Substitutions in a nanobody directed at an AraC-type DNA-binding domain

The starting design was a 121-residue nanobody modelled against a largely helical surface of an AraC-type DNA-binding domain-containing protein from Burkholderiales. All structures and effects described here were computed, and none was measured in the laboratory.

Target sequence: MLSLAALELRHLAPPPPAPTLRWSEGELERLERARELLATRMDRDITLAWLCASVGMNEHRLKQGFRSVFGTTPQRMLLELRMRRAWALLETGCQVAQAGWQVGYAHPSNFSAAFTRFFGRSPKSVFGRRSG

Starting nanobody: QVQLVESGGGLVQAGGSLRLSCAASGYTDDIDYYGWFRQAPGKEREGVAAMDLIFDITLYADSVKGRFTISRDKGKNTVYLQMDSLKPEDTATYYCAADSFDRRRKGEYHWGQGTQVTVSS

In silico complex, binder last:
Amino acid sequence: MLSLAALELRHLAPPPPAPTLRWSEGELERLERARELLATRMDRDITLAWLCASVGMNEHRLKQGFRSVFGTTPQRMLLELRMRRAWALLETGCQVAQAGWQVGYAHPSNFSAAFTRFFGRSPKSVFGRRSG
Amino acid sequence: QVQLVESGGGLVQAGGSLRLSCAASGYTDDIDYYGWFRQAPGKEREGVAAMDLIFDITLYADSVKGRFTISRDKGKNTVYLQMDSLKPEDTATYYCAADSFDRRRKGEYHWGQGTQVTVSS
Repeated sequence: MLSLAALELRHLAPPPPAPTLRWSEGELERLERARELLATRMDRDITLAWLCASVGMNEHRLKQGFRSVFGTTPQRMLLELRMRRAWALLETGCQVAQAGWQVGYAHPSNFSAAFTRFFGRSPKSVFGRRSG
Repeated sequence: QVQLVESGGGLVQAGGSLRLSCAASGYTDDIDYYGWFRQAPGKEREGVAAMDLIFDITLYADSVKGRFTISRDKGKNTVYLQMDSLKPEDTATYYCAADSFDRRRKGEYHWGQGTQVTVSS
């Protein structure tokens, strides 16, 4: 196993990352289903507890899986989903208040603040939103 | 730098169909969003279709919903706009945009030269 060349490369290279995936195929399927539920229900009030019950995972495991598999949290993924959909809605002519409602914001000011924080610019600045 | 070339425009009778193409070349690694826009004489440029590649979102302006379909070739950096049931009101120069999250944050769009679509009665 260890030639002199292999020893030198091992010394200069970090050890291979241990596979940190201790996720069964069933758990990976449940994590992907959780991601799909966020995407299809982003206009709804979604709690972590509801998400966990829907896919059959406890909260600790689900959060750990999101970090390990998707590199994020369920809450941050939901925010990103909402903001990206809102951008597309605005670009295709949706009005700001309607875009906010369609992605789950009851109040336009909360939507505008979240959008501006996420993108660094206001919803009114999106090209094409002034269709009607 | 990204370069975009729209093609497929032309003259068509009302009720007809056209398929527009937009080829992206250059530094395309960070493109995660495509859009189609149009501008008729005397009007502002408006968005007609959008595609977010990260979450597989497709959306259309109300005026074209059900008639236009955005799609892309995953093996190429090419996005399409299939335009069916064309109306004279669809007459415009059509532009594609290819974008990334960072460019959207900066308000930086790359535009092609556009392709003309003319729909006669």

With each chain numbered sequentially, the nanobody's CDR2 lay along target residues Glu80 to Leu89, and its Asp32 and Asp52 formed salt bridges with target Arg84. Tyr33 in CDR1 and Tyr109 in CDR3 hydrogen-bonded to target Glu91. CDR3 also reached the target's Trp87 and Phe119, while the framework met Glu91, Thr92 and Phe127.

Step 1. The CDR3 substitution R105W was predicted to weaken binding greatly and was not kept. Arg105 had rested against target Phe119, whereas the variant could not be placed reliably. A rigid indole may have been a poor replacement for a flexible, charged side chain, even beside an aromatic partner.

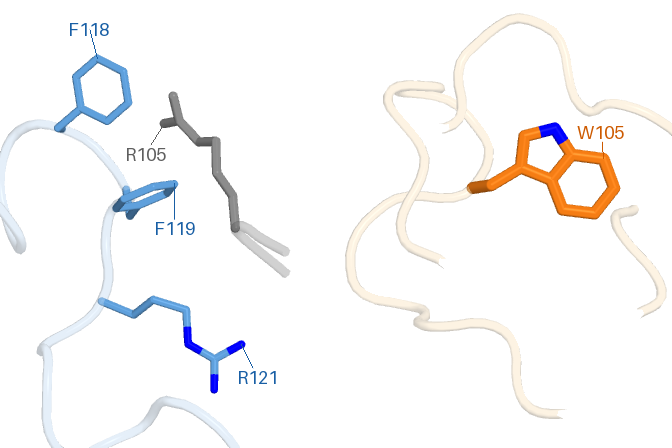
R105W overlaid on the earlier pose, with the old side chain gray, the new one orange and target Phe118, Phe119 and Arg121 blue. The close-ups each come from a single predicted structure, whose polar contacts are dashed; the description keeps to bonds found in a majority of the models.

Step 2. I54V, in CDR2, gave a predicted gain, and this variant became the current lead. Valine preserved the packing against target Arg84 and added a backbone hydrogen bond to target Arg35, while neighbouring Phe55 reached target Met77. Removing a methyl group may have let the loop settle closer.

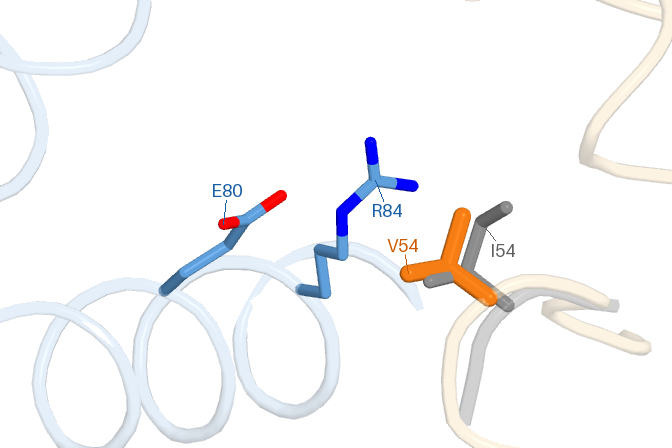
I54V beside target Glu80 and Arg84.

Step 3. R105G produced a large predicted loss and was discarded. Arg105 had no persistent target contact in the current lead, yet glycine left the binding geometry uncertain. Direct contacts did not explain this, although arginine may have supported the shape of CDR3.

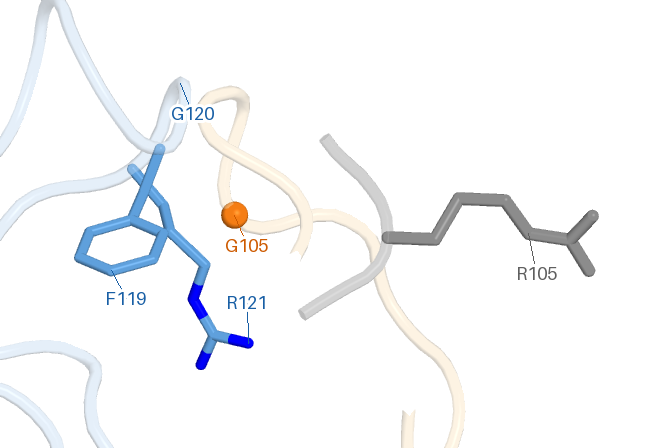
R105G overlaid on the earlier pose, near target Phe119, Gly120 and Arg121.

Step 4. G107V was predicted to destabilize the complex severely, so glycine stayed. This CDR3 residue had only grazed target Arg121, and valine found no stable partner. The nanobody shifted, losing the packing of Ala50 on target Ala88 and of Asp52 on target Arg84. The loop possibly needed a backbone conformation that a branched residue disfavors.

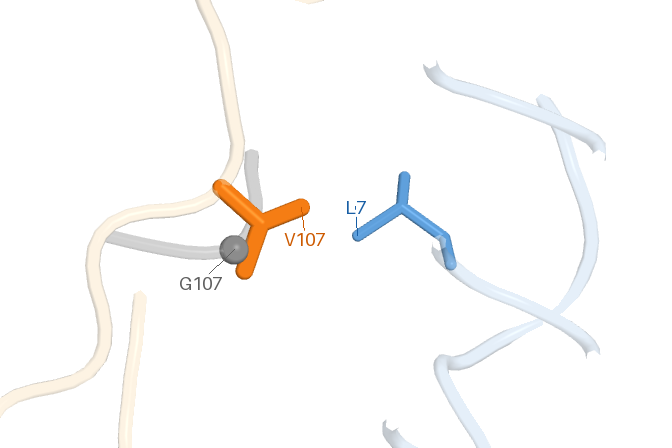
G107V and target Leu7, with the old binder overlaid on the new pose.

Step 5. A large predicted loss followed D52T in CDR2, which was rejected. Asp52 had packed against target Arg84 and formed a salt bridge with it; with threonine, no dependable pose emerged. A neutral hydroxyl cannot replace that charge pairing, which probably helped to anchor the loop.

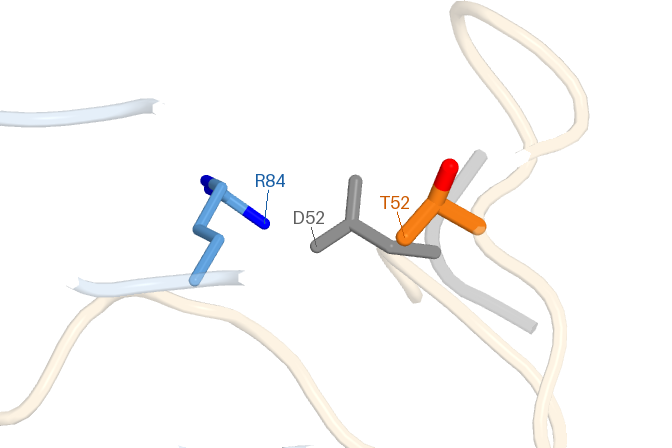
D52T overlaid on the earlier pose, beside target Arg84.

Step 6. I57F was predicted to strengthen binding and joined I54V in the current lead. Where isoleucine had touched only target Arg85, phenylalanine spanned Arg84, Arg85 and Ala88. Nanobody Asp32 also gained a backbone hydrogen bond to target Arg84, although Ala50 lost contact with target Ala88. The broad ring appeared to give CDR2 better coverage of adjacent helical turns.

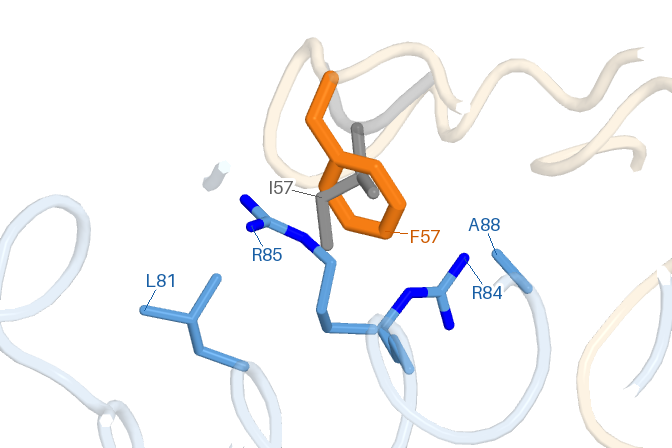
I57F among target Leu81, Arg84, Arg85 and Ala88.

Step 7. G107V, now made in the lead containing Phe57, was predicted to impair binding greatly and was dropped. Glycine's glancing contact with target Arg121 disappeared, valine made no lasting contact, and the nanobody adopted a different pose. This repetition supported a structural role for the glycine.

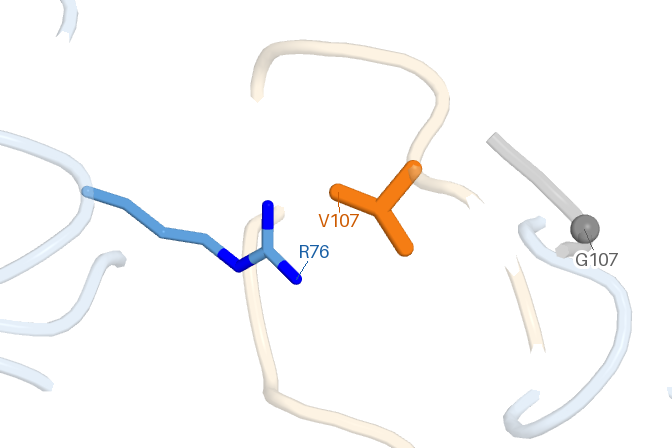
G107V and target Arg76, with the old binder overlaid on the new pose.

Step 8. D56F left predicted binding essentially unchanged and was not adopted. Asp56 in CDR2 had no regular partner, while phenylalanine lay against target Ala5 and Leu9. The backbone hydrogen bond from Val54 to target Arg35 was lost, perhaps offsetting the new packing.

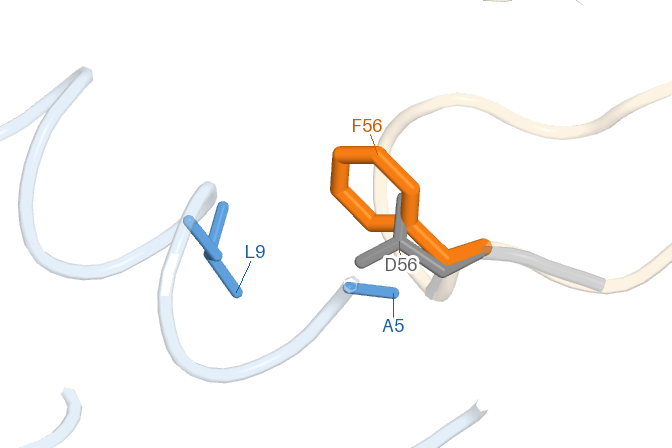
D56F near target Ala5 and Leu9, with the old binder overlaid on the new pose.

Step 9. With F55V, the nanobody was predicted to bind far more weakly, and Phe55 was retained. Its ring had covered target Met77, Glu80, Leu81 and Arg84, but valine reached only Leu81 and Arg84. The backbone hydrogen bonds of nanobody Asp32 and Val54 also disappeared, as did Tyr33 packing on target Glu91. New contacts from nanobody Phe37 and Phe101 did not compensate, suggesting that CDR2 needed a large side chain here.

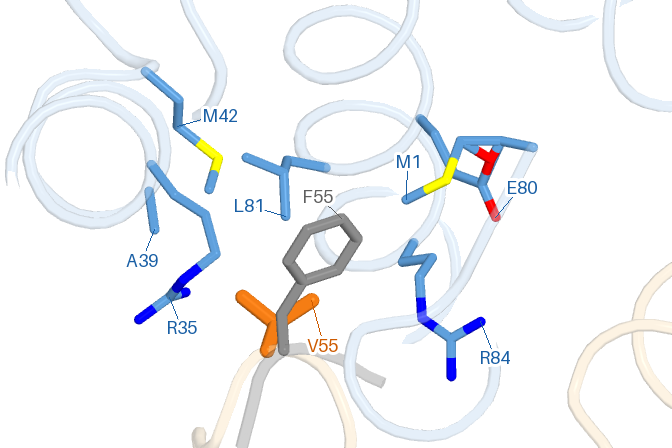
F55V with target residues including Arg35, Glu80, Leu81 and Arg84.

Step 10. F55W made no appreciable predicted difference, leaving the current lead in place. Tryptophan kept contact with target Met77 and Leu81 and exchanged Glu80 and Arg84 for Arg35 and Ala39. Framework Glu44 also gained a salt bridge to target Arg129. Either aromatic ring seemed large enough to cover this partly hydrophobic patch.

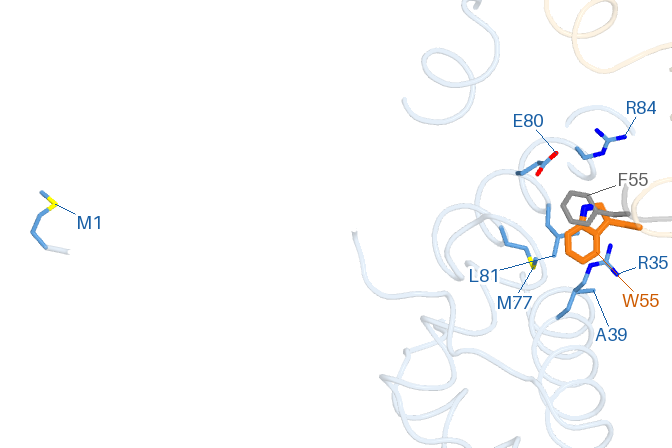
F55W with target residues including Arg35, Ala39, Met77 and Leu81.

Step 11. The CDR3 substitution D99L was predicted to be neutral and was not carried forward. Unlike aspartate, leucine packed against target Trp87. The pose shifted, bringing framework Phe37 onto target Phe127 and Gly128, while Phe101 traded target Phe118 for Arg84. The added hydrophobic contact apparently rearranged the interface without net benefit.

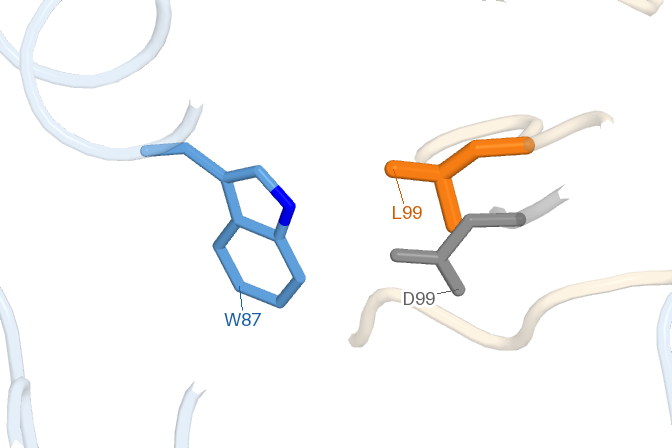
D99L beside target Trp87.

Step 12. Predicted binding stayed about level with I31T, which was set aside. Neither residue engaged the target consistently from this CDR1 position, which may explain the tolerance. Elsewhere, Phe101 exchanged target Phe118 for Arg84 and Trp87, and Tyr109 lost its packing on target Glu91.

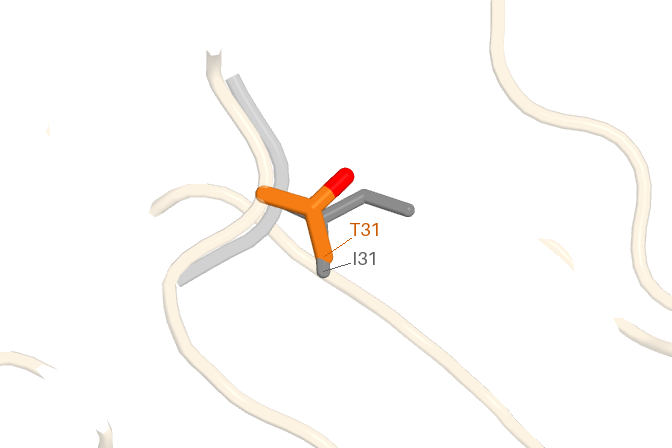
I31T, with no target residue close enough to be drawn.

Step 13. D56E brought neither a predicted gain nor a loss, and the current lead stood. Glutamate extended the same negative charge by a methylene group but, like aspartate, formed no sustained target contact.

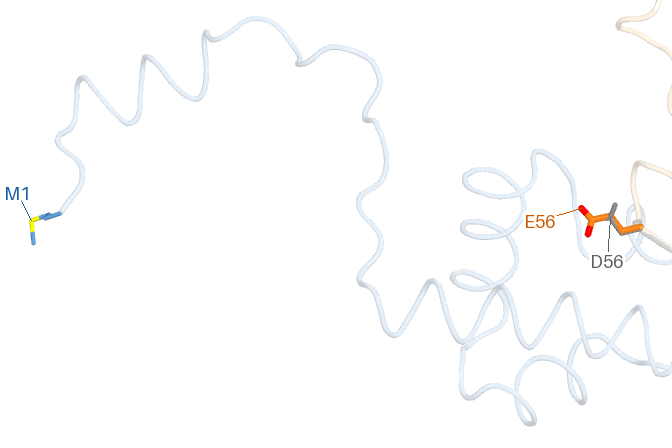
D56E near target Met1.

Step 14. The D56G variant was predicted to bind about as tightly as the current lead and was not taken up. Glycine also lacked a stable target partner, so the aspartate side chain seemed dispensable for both contact and loop shape.

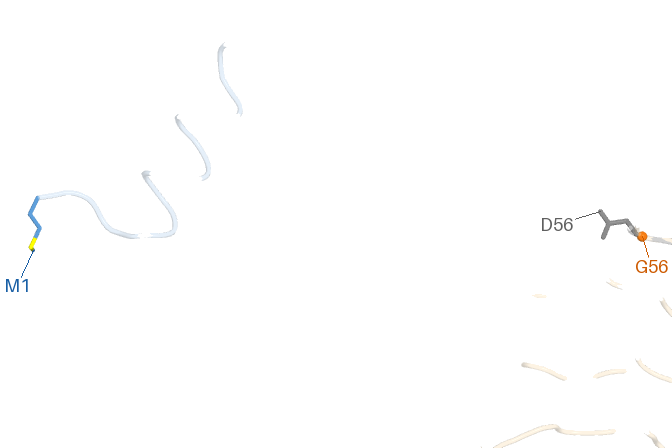
D56G near target Met1.

Step 15. D56Y had little effect on predicted binding, and aspartate remained. Tyrosine reached target Glu8, which aspartate had not, and framework Phe37 picked up target Phe127. As with phenylalanine at this position, touching the target's N-terminal segment offered no evident advantage.

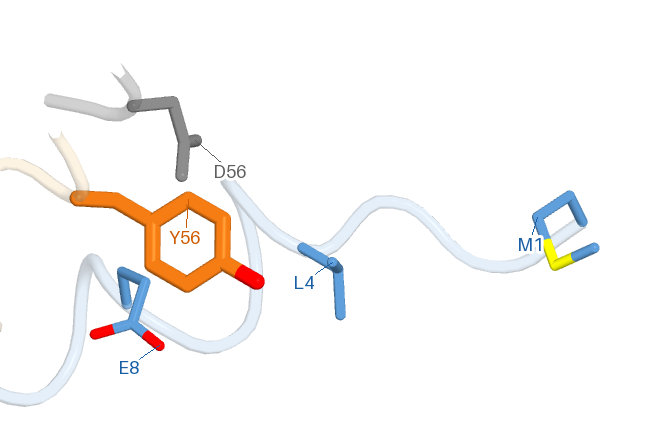
D56Y near target Met1, Leu4 and Glu8.

Step 16. F101D was predicted to destabilize the complex markedly and was rejected. Phe101 in CDR3 had nestled against target Phe118 and Phe119, whereas the variant had no well-defined placement. Aspartate presumably removed the aromatic packing and introduced a charge that was costly to bury there.

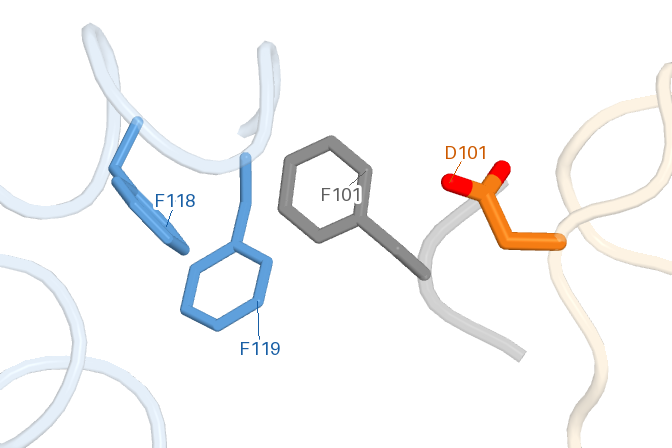
F101D overlaid on the earlier pose, beside target Phe118 and Phe119.

Step 17. R105I led to a large predicted loss and was not kept. Arginine had contacted target Phe119 in the current lead; isoleucine met Glu80 and Phe118 in a shifted pose. Nanobody Asp32 lost its backbone hydrogen bond to target Arg84, and Tyr33 its packing on target Trp87 and Glu91. Together with the tryptophan and glycine results, this suggested that arginine's charge or reach helped to position CDR3.

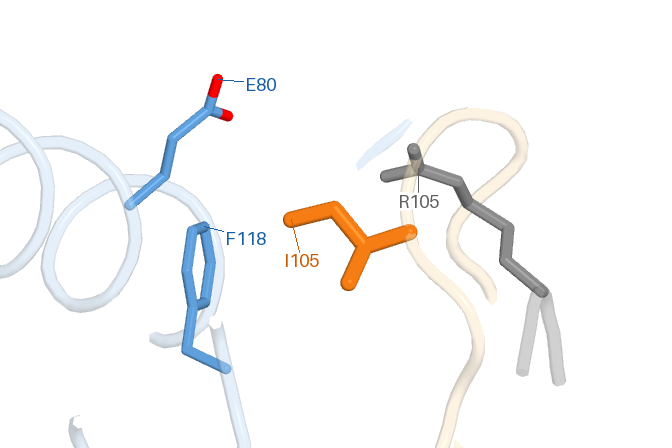
R105I near target Glu80 and Phe118, with the old binder overlaid on the new pose.

The best design overall carried I54V and I57F. It had a confidently modelled interface and was predicted to bind far more tightly than the starting nanobody.

Final nanobody: QVQLVESGGGLVQAGGSLRLSCAASGYTDDIDYYGWFRQAPGKEREGVAAMDLVFDFTLYADSVKGRFTISRDKGKNTVYLQMDSLKPEDTATYYCAADSFDRRRKGEYHWGQGTQVTVSS

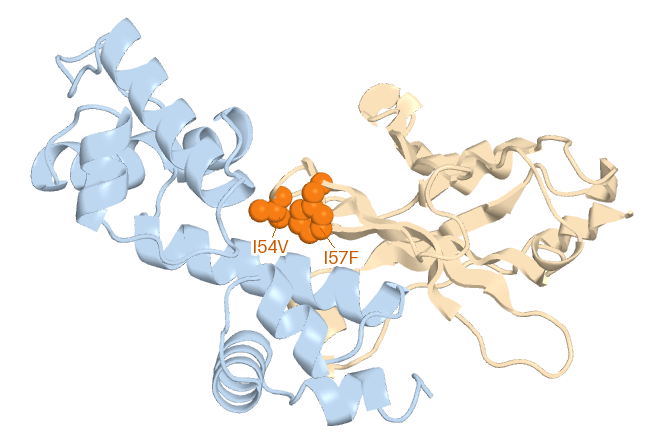
The final complex, with the target pale blue, the nanobody pale orange and the side chains changed by I54V and I57F as orange spheres.

Against this target, the predictions favored a CDR2 fitted around the helix bearing Arg84: an acidic Asp52 to pair with that arginine, a compact Val54, a large aromatic residue at 55 over target Met77 and Leu81, and Phe57 across target Arg84, Arg85 and Ala88. Nanobody Asp32, Tyr33 and Tyr109 supplied polar contacts to target Arg84 and Glu91, although they were never varied. In CDR3, the predictions favored Phe101 against target Phe118 and Phe119, together with Arg105 and Gly107, which mattered more than their sparse contacts implied. They argued against neutralizing position 52, shrinking 55, placing an acid at 101, replacing Arg105 or putting valine at 107. Positions 31, 56 and 99 tolerated the substitutions tried, but even those that added contacts brought no predicted gain.